Minibinder variants against a Flavobacteriaceae porin family protein

The target was a porin family protein from Flavobacteriaceae, or possibly one domain of it.

Target sequence: MKRVLFFALLLGFATIQAQNSDEDKRTIPKGTWNLGVDANLNSYSSESQGDASSIETDRFSVGLFPRVGYAFSENWMVGLRTGYNRTKVENDLNQQPNFNQSESKTEAFTFAPYVRKYYSWGKNLLFYAQGEAGYTGSWSENITDETNRSTSEADQFYVAFRPGITFFVSQKLALESSFGILQYSTSKSENNGAETTSNGFDFGLDSSNVFLGLSYYF

Starting binder sequence: ESPEARFLRALAGVVKGFLRDVGDKMTPQEKEFFEKLIKFGEDPTDENLRELMRVLMQMLKDFQ

The two are predicted to dock like this:
């Protein structure tokens, strides 16, 4: 609670302080380096009830994504985004007289070169569009009714577009947020010797696609 | 350890890396912000949060 409030207060304060001046728009000069870190934290619960049954789903996900970048031209940046995220999903099926549980834990590592274009909008505020192509390797453990355990692995390649904002709180330090994703991906997973290939196109603005971050430009 | 605490500790570790790698380019005020962020991440008390917010607000006031 307090940590979420902290990040929310930082972003809320930053947006209040954003003031537009037609003459003094902030840029990212050619030759600027960036070190940054983005984070996503997502918690979800649902319950579905029938006459003699109920299903409860809880999902928790957290991710931390360090990045480095270099401005090869004014307001144009190339860089590398990496990250680690962990997701736990629990399902409880209560169906008289039976009660069943399942649990899934996933760890994932991401490696994604990116290009970012900044659009100067105000004295302290820029919008950006980020295109990236990446690889995510993940490992999952699935437990059903505490006696059935299985593991799976997945390799995903993707291209994605992420819009966002950069708000400077000092000459070099900025708060950042990205909202949403437009993504095409291909994924191959293996479970007990069986392989599954998945391809998908995704467009989302939900909380799993909102990242909050800190950036230092120098 | 709670998932939130683990997350904050990881964040503090990344920020320590930033401070180590580019701290010599930071202003004293920027260093102080990162130091308070690290302290809050490693020990997330109300006092450490208030101190972090104080430094941020002062930085914004001085930047304006």
């Amino acid at each position: 609670m307090k940590r979420v409030l902290f990040f929310a207060l930082l972003l809320g304060f930053a947006t209040i302080q954003a003031q537009n001046s037609d003459e003094d728009k902030r840029t990212i000069p050619k030759g600027t380096w960036n070190l940054g870190v983005d984070a996503n934290l997502n918690s979800y619960s649902s319950e579905s009830q029938g006459d003699a049954s109920s299903i409860e789903t809880d999902r928790f996900s957290v991710g931390l994504f360090p990045r480095v970048g270099y401005a090869f031209s004014e307001n144009w940046m190339v860089g590398l985004r990496t990250g680690y995220n962990r997701t736990k999903v629990e399902n409880d099926l209560n169906q008289q007289p039976n009660f069943n549980q399942s649990e899934s834990k996933t760890e994932a590592f991401t490696f994604a070169p990116y290009v970012r274009k900044y659009y100067s909008w105000g004295k302290n505020l820029l919008f950006y569009a980020q295109g990236e192509a990446g690889y995510t390797g993940s490992w999952s453990e699935n437990i059903t009714d505490e006696t059935n355990r299985s593991t799976s692995e997945a390799d995903q390649f993707y291209v994605a577009f992420r819009p966002g904002i950069t708000f400077f709180v000092s000459q070099k330090l900025a708060l950042e947020s990205s909202f949403g994703i437009l993504q095409y991906s291909t994924s191959k997973s293996e479970n007990n010797g069986a392989e599954t290939t998945s391809n998908g196109f995704d467009f989302g603005l939900d909380s799993s696609n909102v990242f909050l971050g800190l950036s230092y430009y120098f | 350890e709670s998932p939130e605490a683990r997350f904050l500790r990881a964040l503090a570790g990344v920020v320590k890396g930033f401070l180590r790698d580019v701290g010599d380019k930071m202003t004293p005020q920027e260093k102080e912000f990162f130091e308070k962020l690290i302290k809050f991440g490693e020990d997330p008390t109300d006092e450490n949060l208030r101190e972090l917010m104080r430094v941020l607000m002062q930085m914004l006031k001085d930047f304006q």

Every complex described here was modeled, so the structures and the binding outcomes are predictions rather than measurements.

The first design combined P3→Y in the binder's first helix with F40→D in its second, and ranked worse than the start. P3 had rested against target F60, while F40 had no consistent partner on the target. The variant could not be placed reliably. Replacing an aromatic ring with a charge may have disturbed the binder's fold, but neither mutation was tested alone. The start remained the running best.

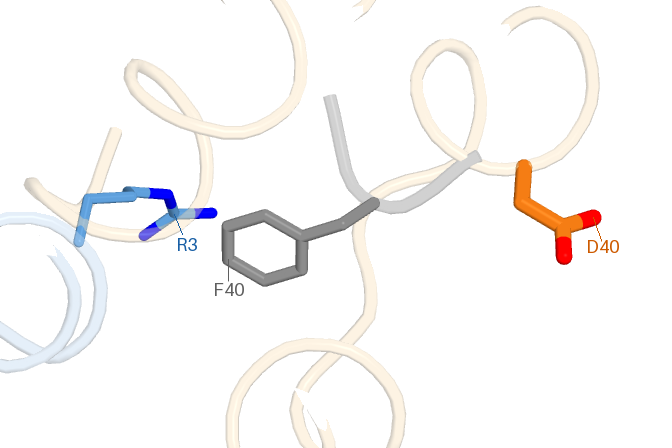
F40→D near target R3, with the variant overlaid on the earlier pose; close-ups show the old side chain in gray, the new one in orange and target residues in blue. These views use one predicted model apiece and draw its polar contacts as dashes; the text goes by what most predictions agree on, which may be fewer bonds.

E30→K, in the second helix, came out behind the start in the prediction. The glutamate had hydrogen-bonded to target S170 and Y216, and with lysine no dependable binding position emerged. A carboxylate can accept hydrogen bonds from hydroxyl groups and a charged amine cannot, which probably contributed.

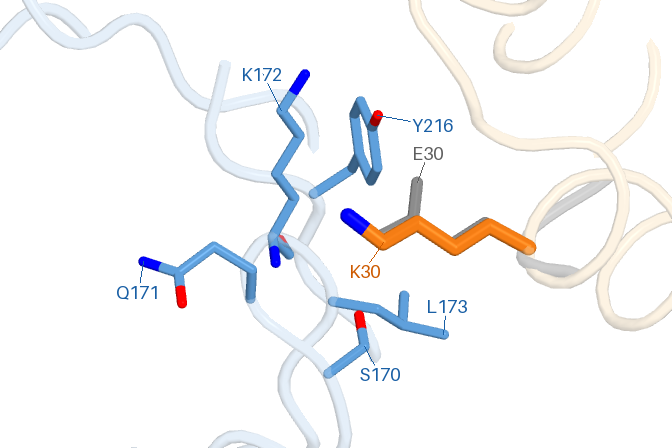
E30→K overlaid on the earlier pose, with target S170, Q171, K172, L173 and Y216.

F33→M, a turn further along that helix, gave a poorer predicted binder. The ring had lain against target L173 and L214, whereas the methionine variant's placement was uncertain. Since methionine is also nonpolar, these leucines may have preferred a broad, rigid surface to a flexible chain.

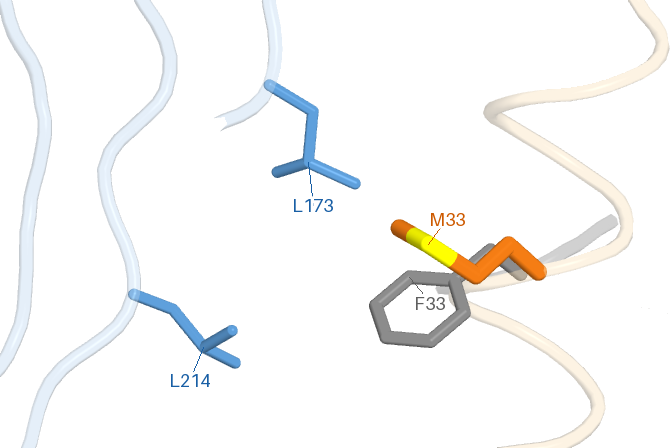
F33→M overlaid on the earlier pose, beside target L173 and L214.

The next design paired F18→M in the first helix with L60→V in the third, and ranked far better. F18 had covered target L35, G36 and V37, while M18 reached only L35. V60 kept the leucine's contact with target V169, and binder L11 newly met target L64. Slimmer nonpolar side chains may have let the helices settle more comfortably against the target, although the gain could not be assigned to either mutation. Both were carried forward in the new running best.

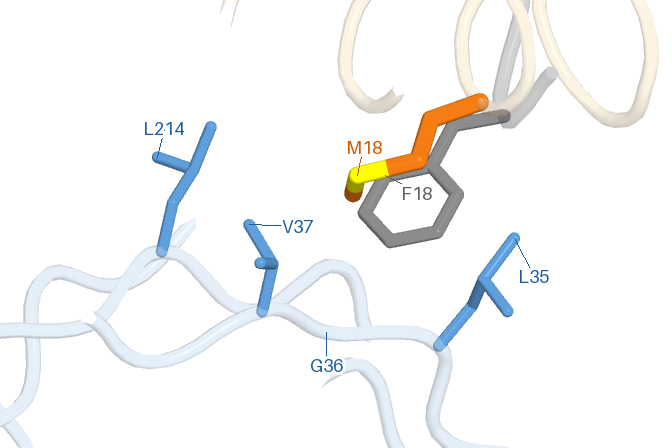
F18→M with target L35, G36, V37 and L214.

With L52→F in the third helix, the design fell far behind the running best in the prediction. L52 had made no lasting contact with the target, and the variant had no reliable placement, so contacts did not explain the result. The larger ring may have crowded the binder's own helices.

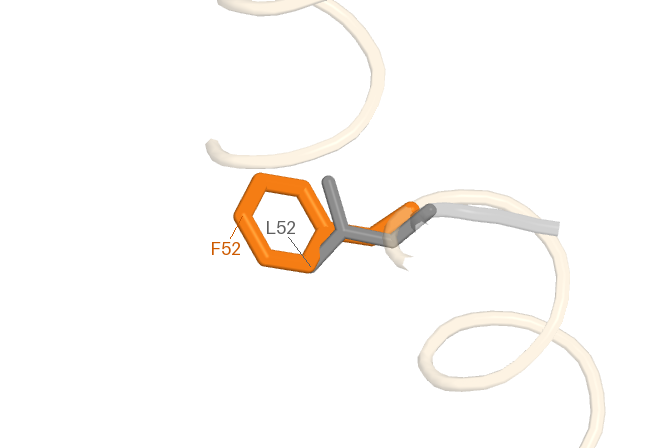
L52→F, with no target residue close enough to be drawn.

L37→F, in the second helix, produced a better predicted binder. The leucine had only grazed target L214, while the phenylalanine rested on target F7. The binder's first helix also gained contacts, L11 with target V37 and V15 with target L214. The larger side chain plausibly filled spare room and helped seat the surrounding nonpolar face. This design became the running best.

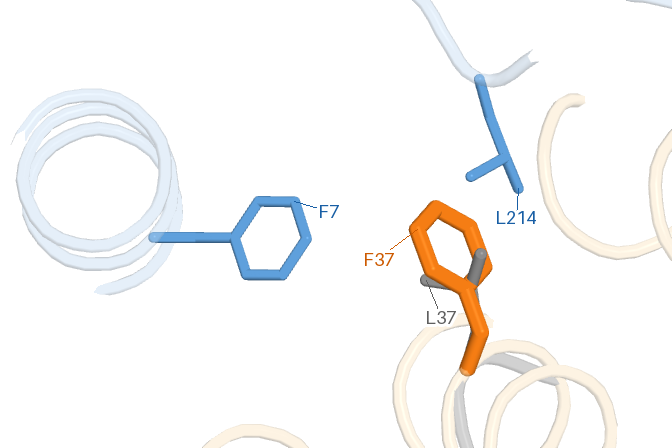
L37→F with target F7 and L214, the old binder overlaid on the new pose.

M59→I, in the third helix, ranked far worse. Methionine had fitted against target V169, S170 and L173, and the isoleucine variant yielded no trustworthy complex. Both residues are nonpolar, which pointed to shape: isoleucine branches next to the backbone and lacks methionine's reach and flexibility.

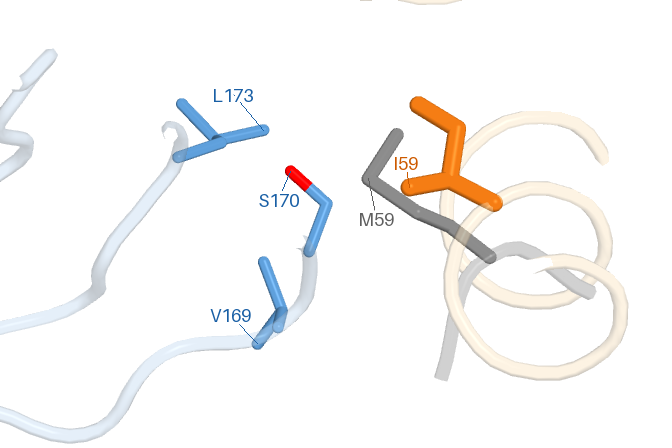
M59→I with target V169, S170 and L173.

F63→N, near the end of the third helix, made a far poorer predicted binder. The ring had spread across target N124, F168, V169, S170 and Q171. Asparagine stayed against V169 and S170 and formed hydrogen bonds to N124, Q171 and the backbone of F168, while binder M59 lost touch with target S170. The new bonds apparently did not repay the loss of nonpolar surface, perhaps because polar groups must give up their bonds to water to form them.

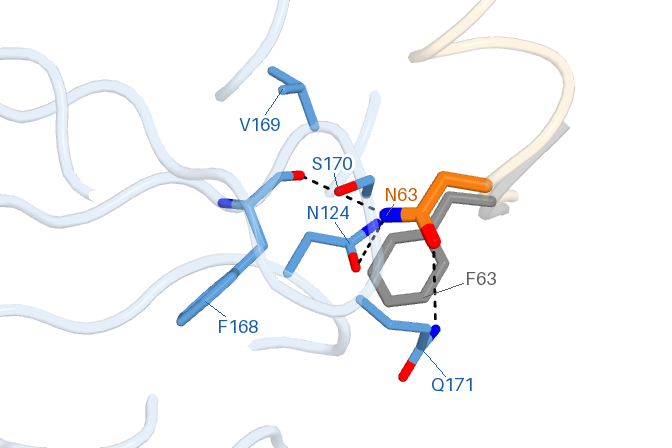
F63→N with target N124, F168, V169, S170 and Q171.

Another design joined G41→L in the second helix to F63→N, and came out far behind in the prediction. G41 had lacked any regular target contact, and F63 had covered the patch around target V169. The variant's position on the target was unresolved. Because F63→N alone had already ranked far worse, the result showed only that the leucine did not rescue it.

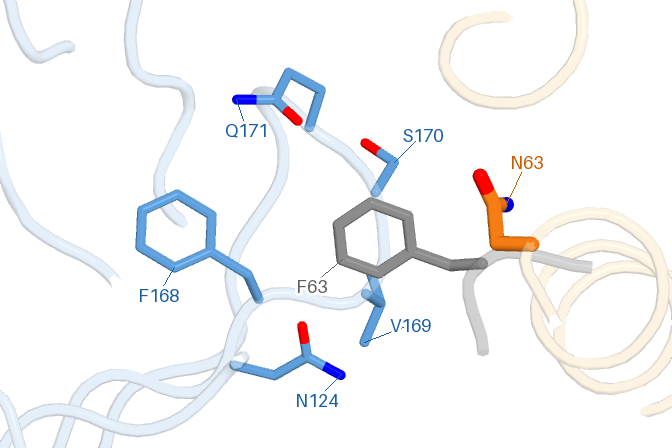
F63→N overlaid on the earlier pose, with target N124, F168, V169, S170 and Q171.

M26→F, in the loop between the first two helices, ranked far worse than the running best. M26 had leaned on target Y216. Although phenylalanine can stack with tyrosine, no convincing arrangement of the complex was found. The loop may have needed a side chain able to bend around the tyrosine.

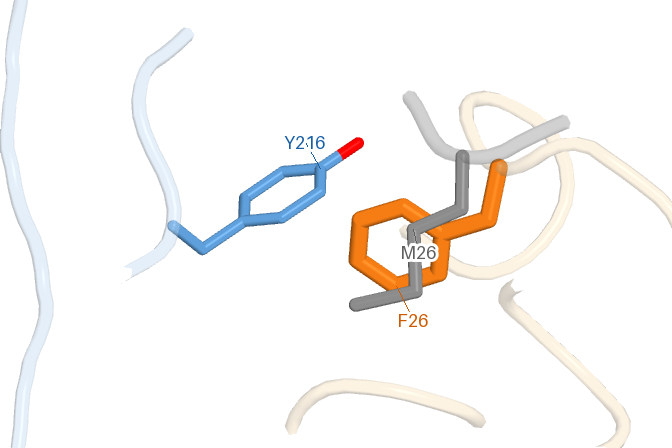
M26→F beside target Y216.

D21→I, late in the first helix, came out ahead in the prediction. The aspartate had scarcely reached target L35, whereas isoleucine packed against it, and binder M18 gained a contact with target V37. Replacing a charge with a hydrocarbon side chain likely suited the leucine and extended the helix's nonpolar face. The mutation joined M18, F37 and V60 in the running best.

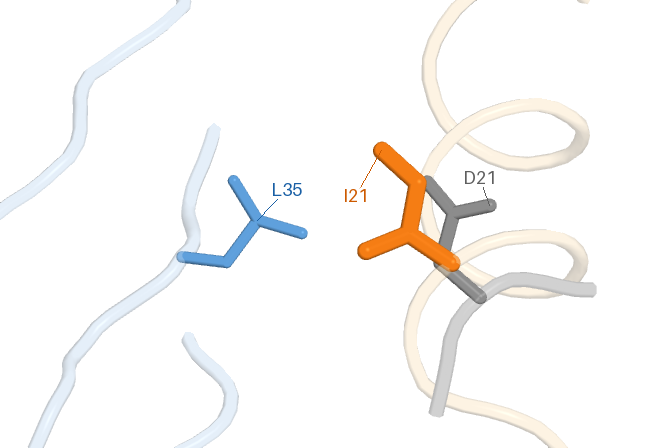
D21→I beside target L35.

F63→M ranked about level with the new running best. Methionine held on to target V169 and S170 but gave up the ring's contacts with N124, F168 and Q171, and binder M59 parted from target S170 and L173. Set beside the asparagine result, this suggested that a sizeable nonpolar side chain at position 63 mattered more than an aromatic ring or the breadth of its contacts. F63 was retained.

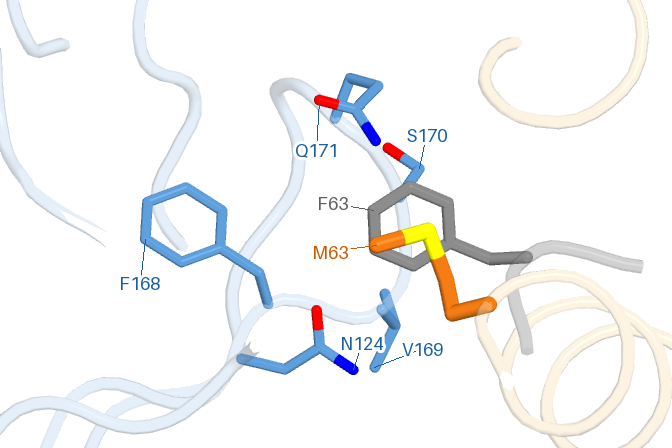
F63→M with target N124, F168, V169, S170 and Q171.

L11→F, in the first helix, left the prediction essentially unchanged. The ring kept the leucine's contacts with target V37 and L64 and added A39. Binder E4, L8 and F37 picked up target M1, V4 and F7, respectively, the F37 contact having lapsed in the running best. Meanwhile, binder V15 and F34 both lost target L214. The gains and losses may have offset each other, and L11 stayed.

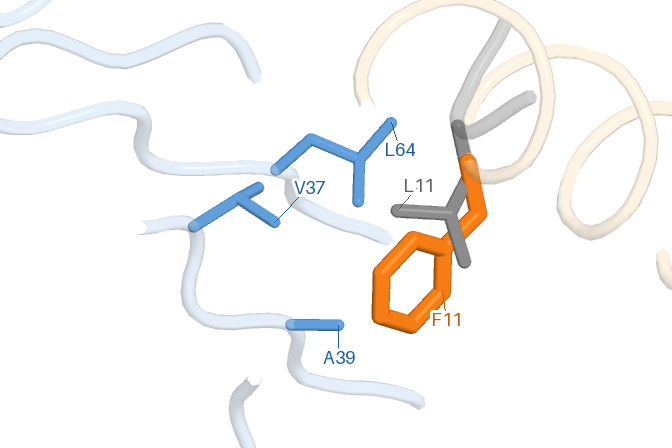
L11→F with target V37, A39 and L64.

K25→H, at the end of the first helix, gave a comparable predicted binder. Histidine reproduced the lysine's backbone hydrogen bonds to target K172 and Y216 and its packing against F218. Bonds made through the backbone depend little on the side chain, which could explain the tolerance. The running best kept K25.

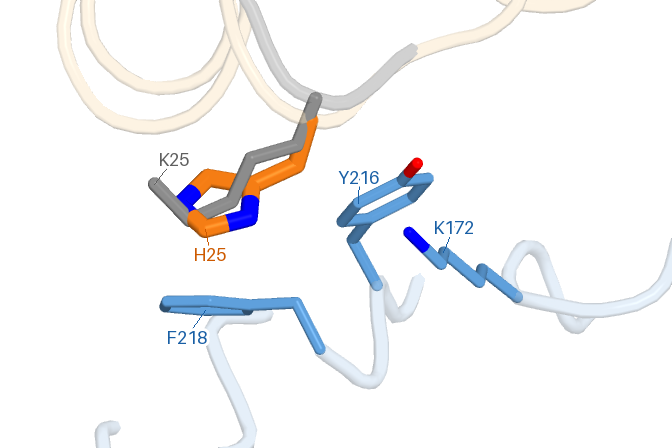
K25→H with target K172, Y216 and F218.

V14→F in the first helix and F33→D in the second together ranked far worse. V14 had sat against target V37, and F33 against L173 and L214, but the variant could not be positioned with any certainty. Aspartate would have brought a charge up to those leucines, and the ring at position 14 may have been too bulky. Their effects could not be separated.

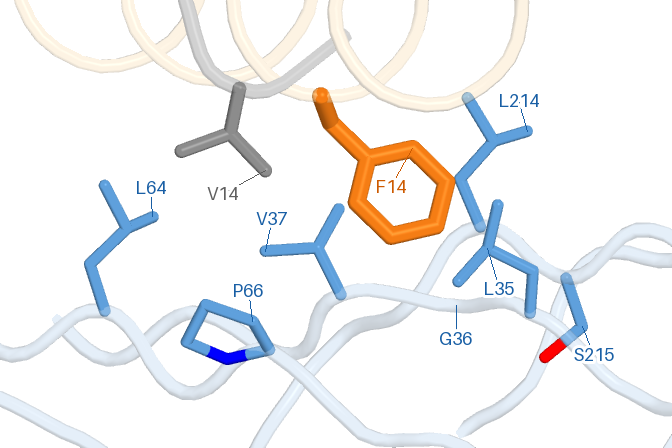
V14→F overlaid on the earlier pose, with target residues including L35, V37, L64, P66 and L214.

E30→N put the design far behind in the prediction. Glutamate had both hydrogen-bonded to and lain against target S170 and Y216, and the asparagine variant had no well-defined binding position. Asparagine can accept hydrogen bonds but is shorter and neutral. Together with the lysine result, this suggested that the site depended on glutamate's reach and carboxylate in combination.

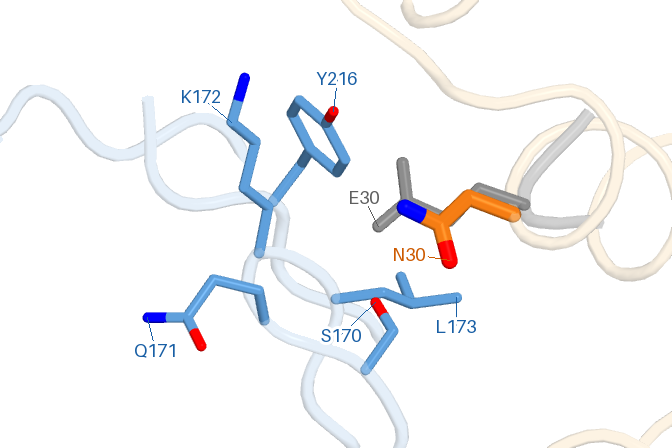
E30→N overlaid on the earlier pose, with target S170, Q171, K172, L173 and Y216.

The best design overall carried F18→M, D21→I, L37→F and L60→V. It ranked far better than the start, and its interface was predicted with confidence.

Final binder sequence: ESPEARFLRALAGVVKGMLRIVGDKMTPQEKEFFEKFIKFGEDPTDENLRELMRVLMQMVKDFQ

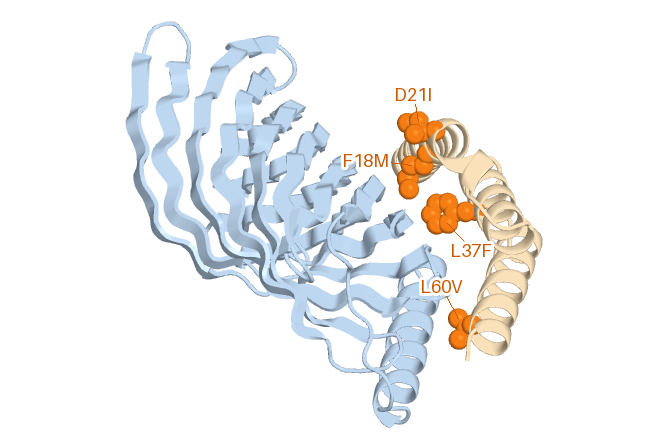
The whole final complex, with the target in pale blue, the binder in pale orange and the side chains that differ from the start as orange spheres.

The predictions favored a largely nonpolar first helix lying along the target's strands. Binder F7 covered target A39, L41, V62 and L64, while binder L11, V14, M18 and I21 lined the stretch from target V37 to L35. Binder V15 met target L214, and V22 met Y216 and F218. Isoleucine was preferred to aspartate at position 21, and leucine and phenylalanine served about equally at 11. Methionine at 18 was favored together with valine at 60, though neither was assessed separately. Position 25, which hydrogen-bonded through the backbone, accepted lysine or histidine.

Across the rest of the binder, the predictions favored a flexible methionine at 26 against target Y216, and glutamate at 30 as a polar anchor to target S170 and Y216. Binder F33 and F34 covered target L173 and L214. Phenylalanine was also preferred at 37, although its direct target contact did not persist in the final complex. Around target V169 and S170, the preferred side chains were methionine at 59 and a large nonpolar residue, phenylalanine or methionine, at 63.

The changes to avoid, as far as the predictions showed, were lysine or asparagine at 30, asparagine at 63 despite its added hydrogen bonds, and nonpolar replacements of a different shape at 26 (phenylalanine), 33 (methionine) and 59 (isoleucine). Phenylalanine at 52 was also strongly disfavored, so a position without a regular target contact was not necessarily free to change.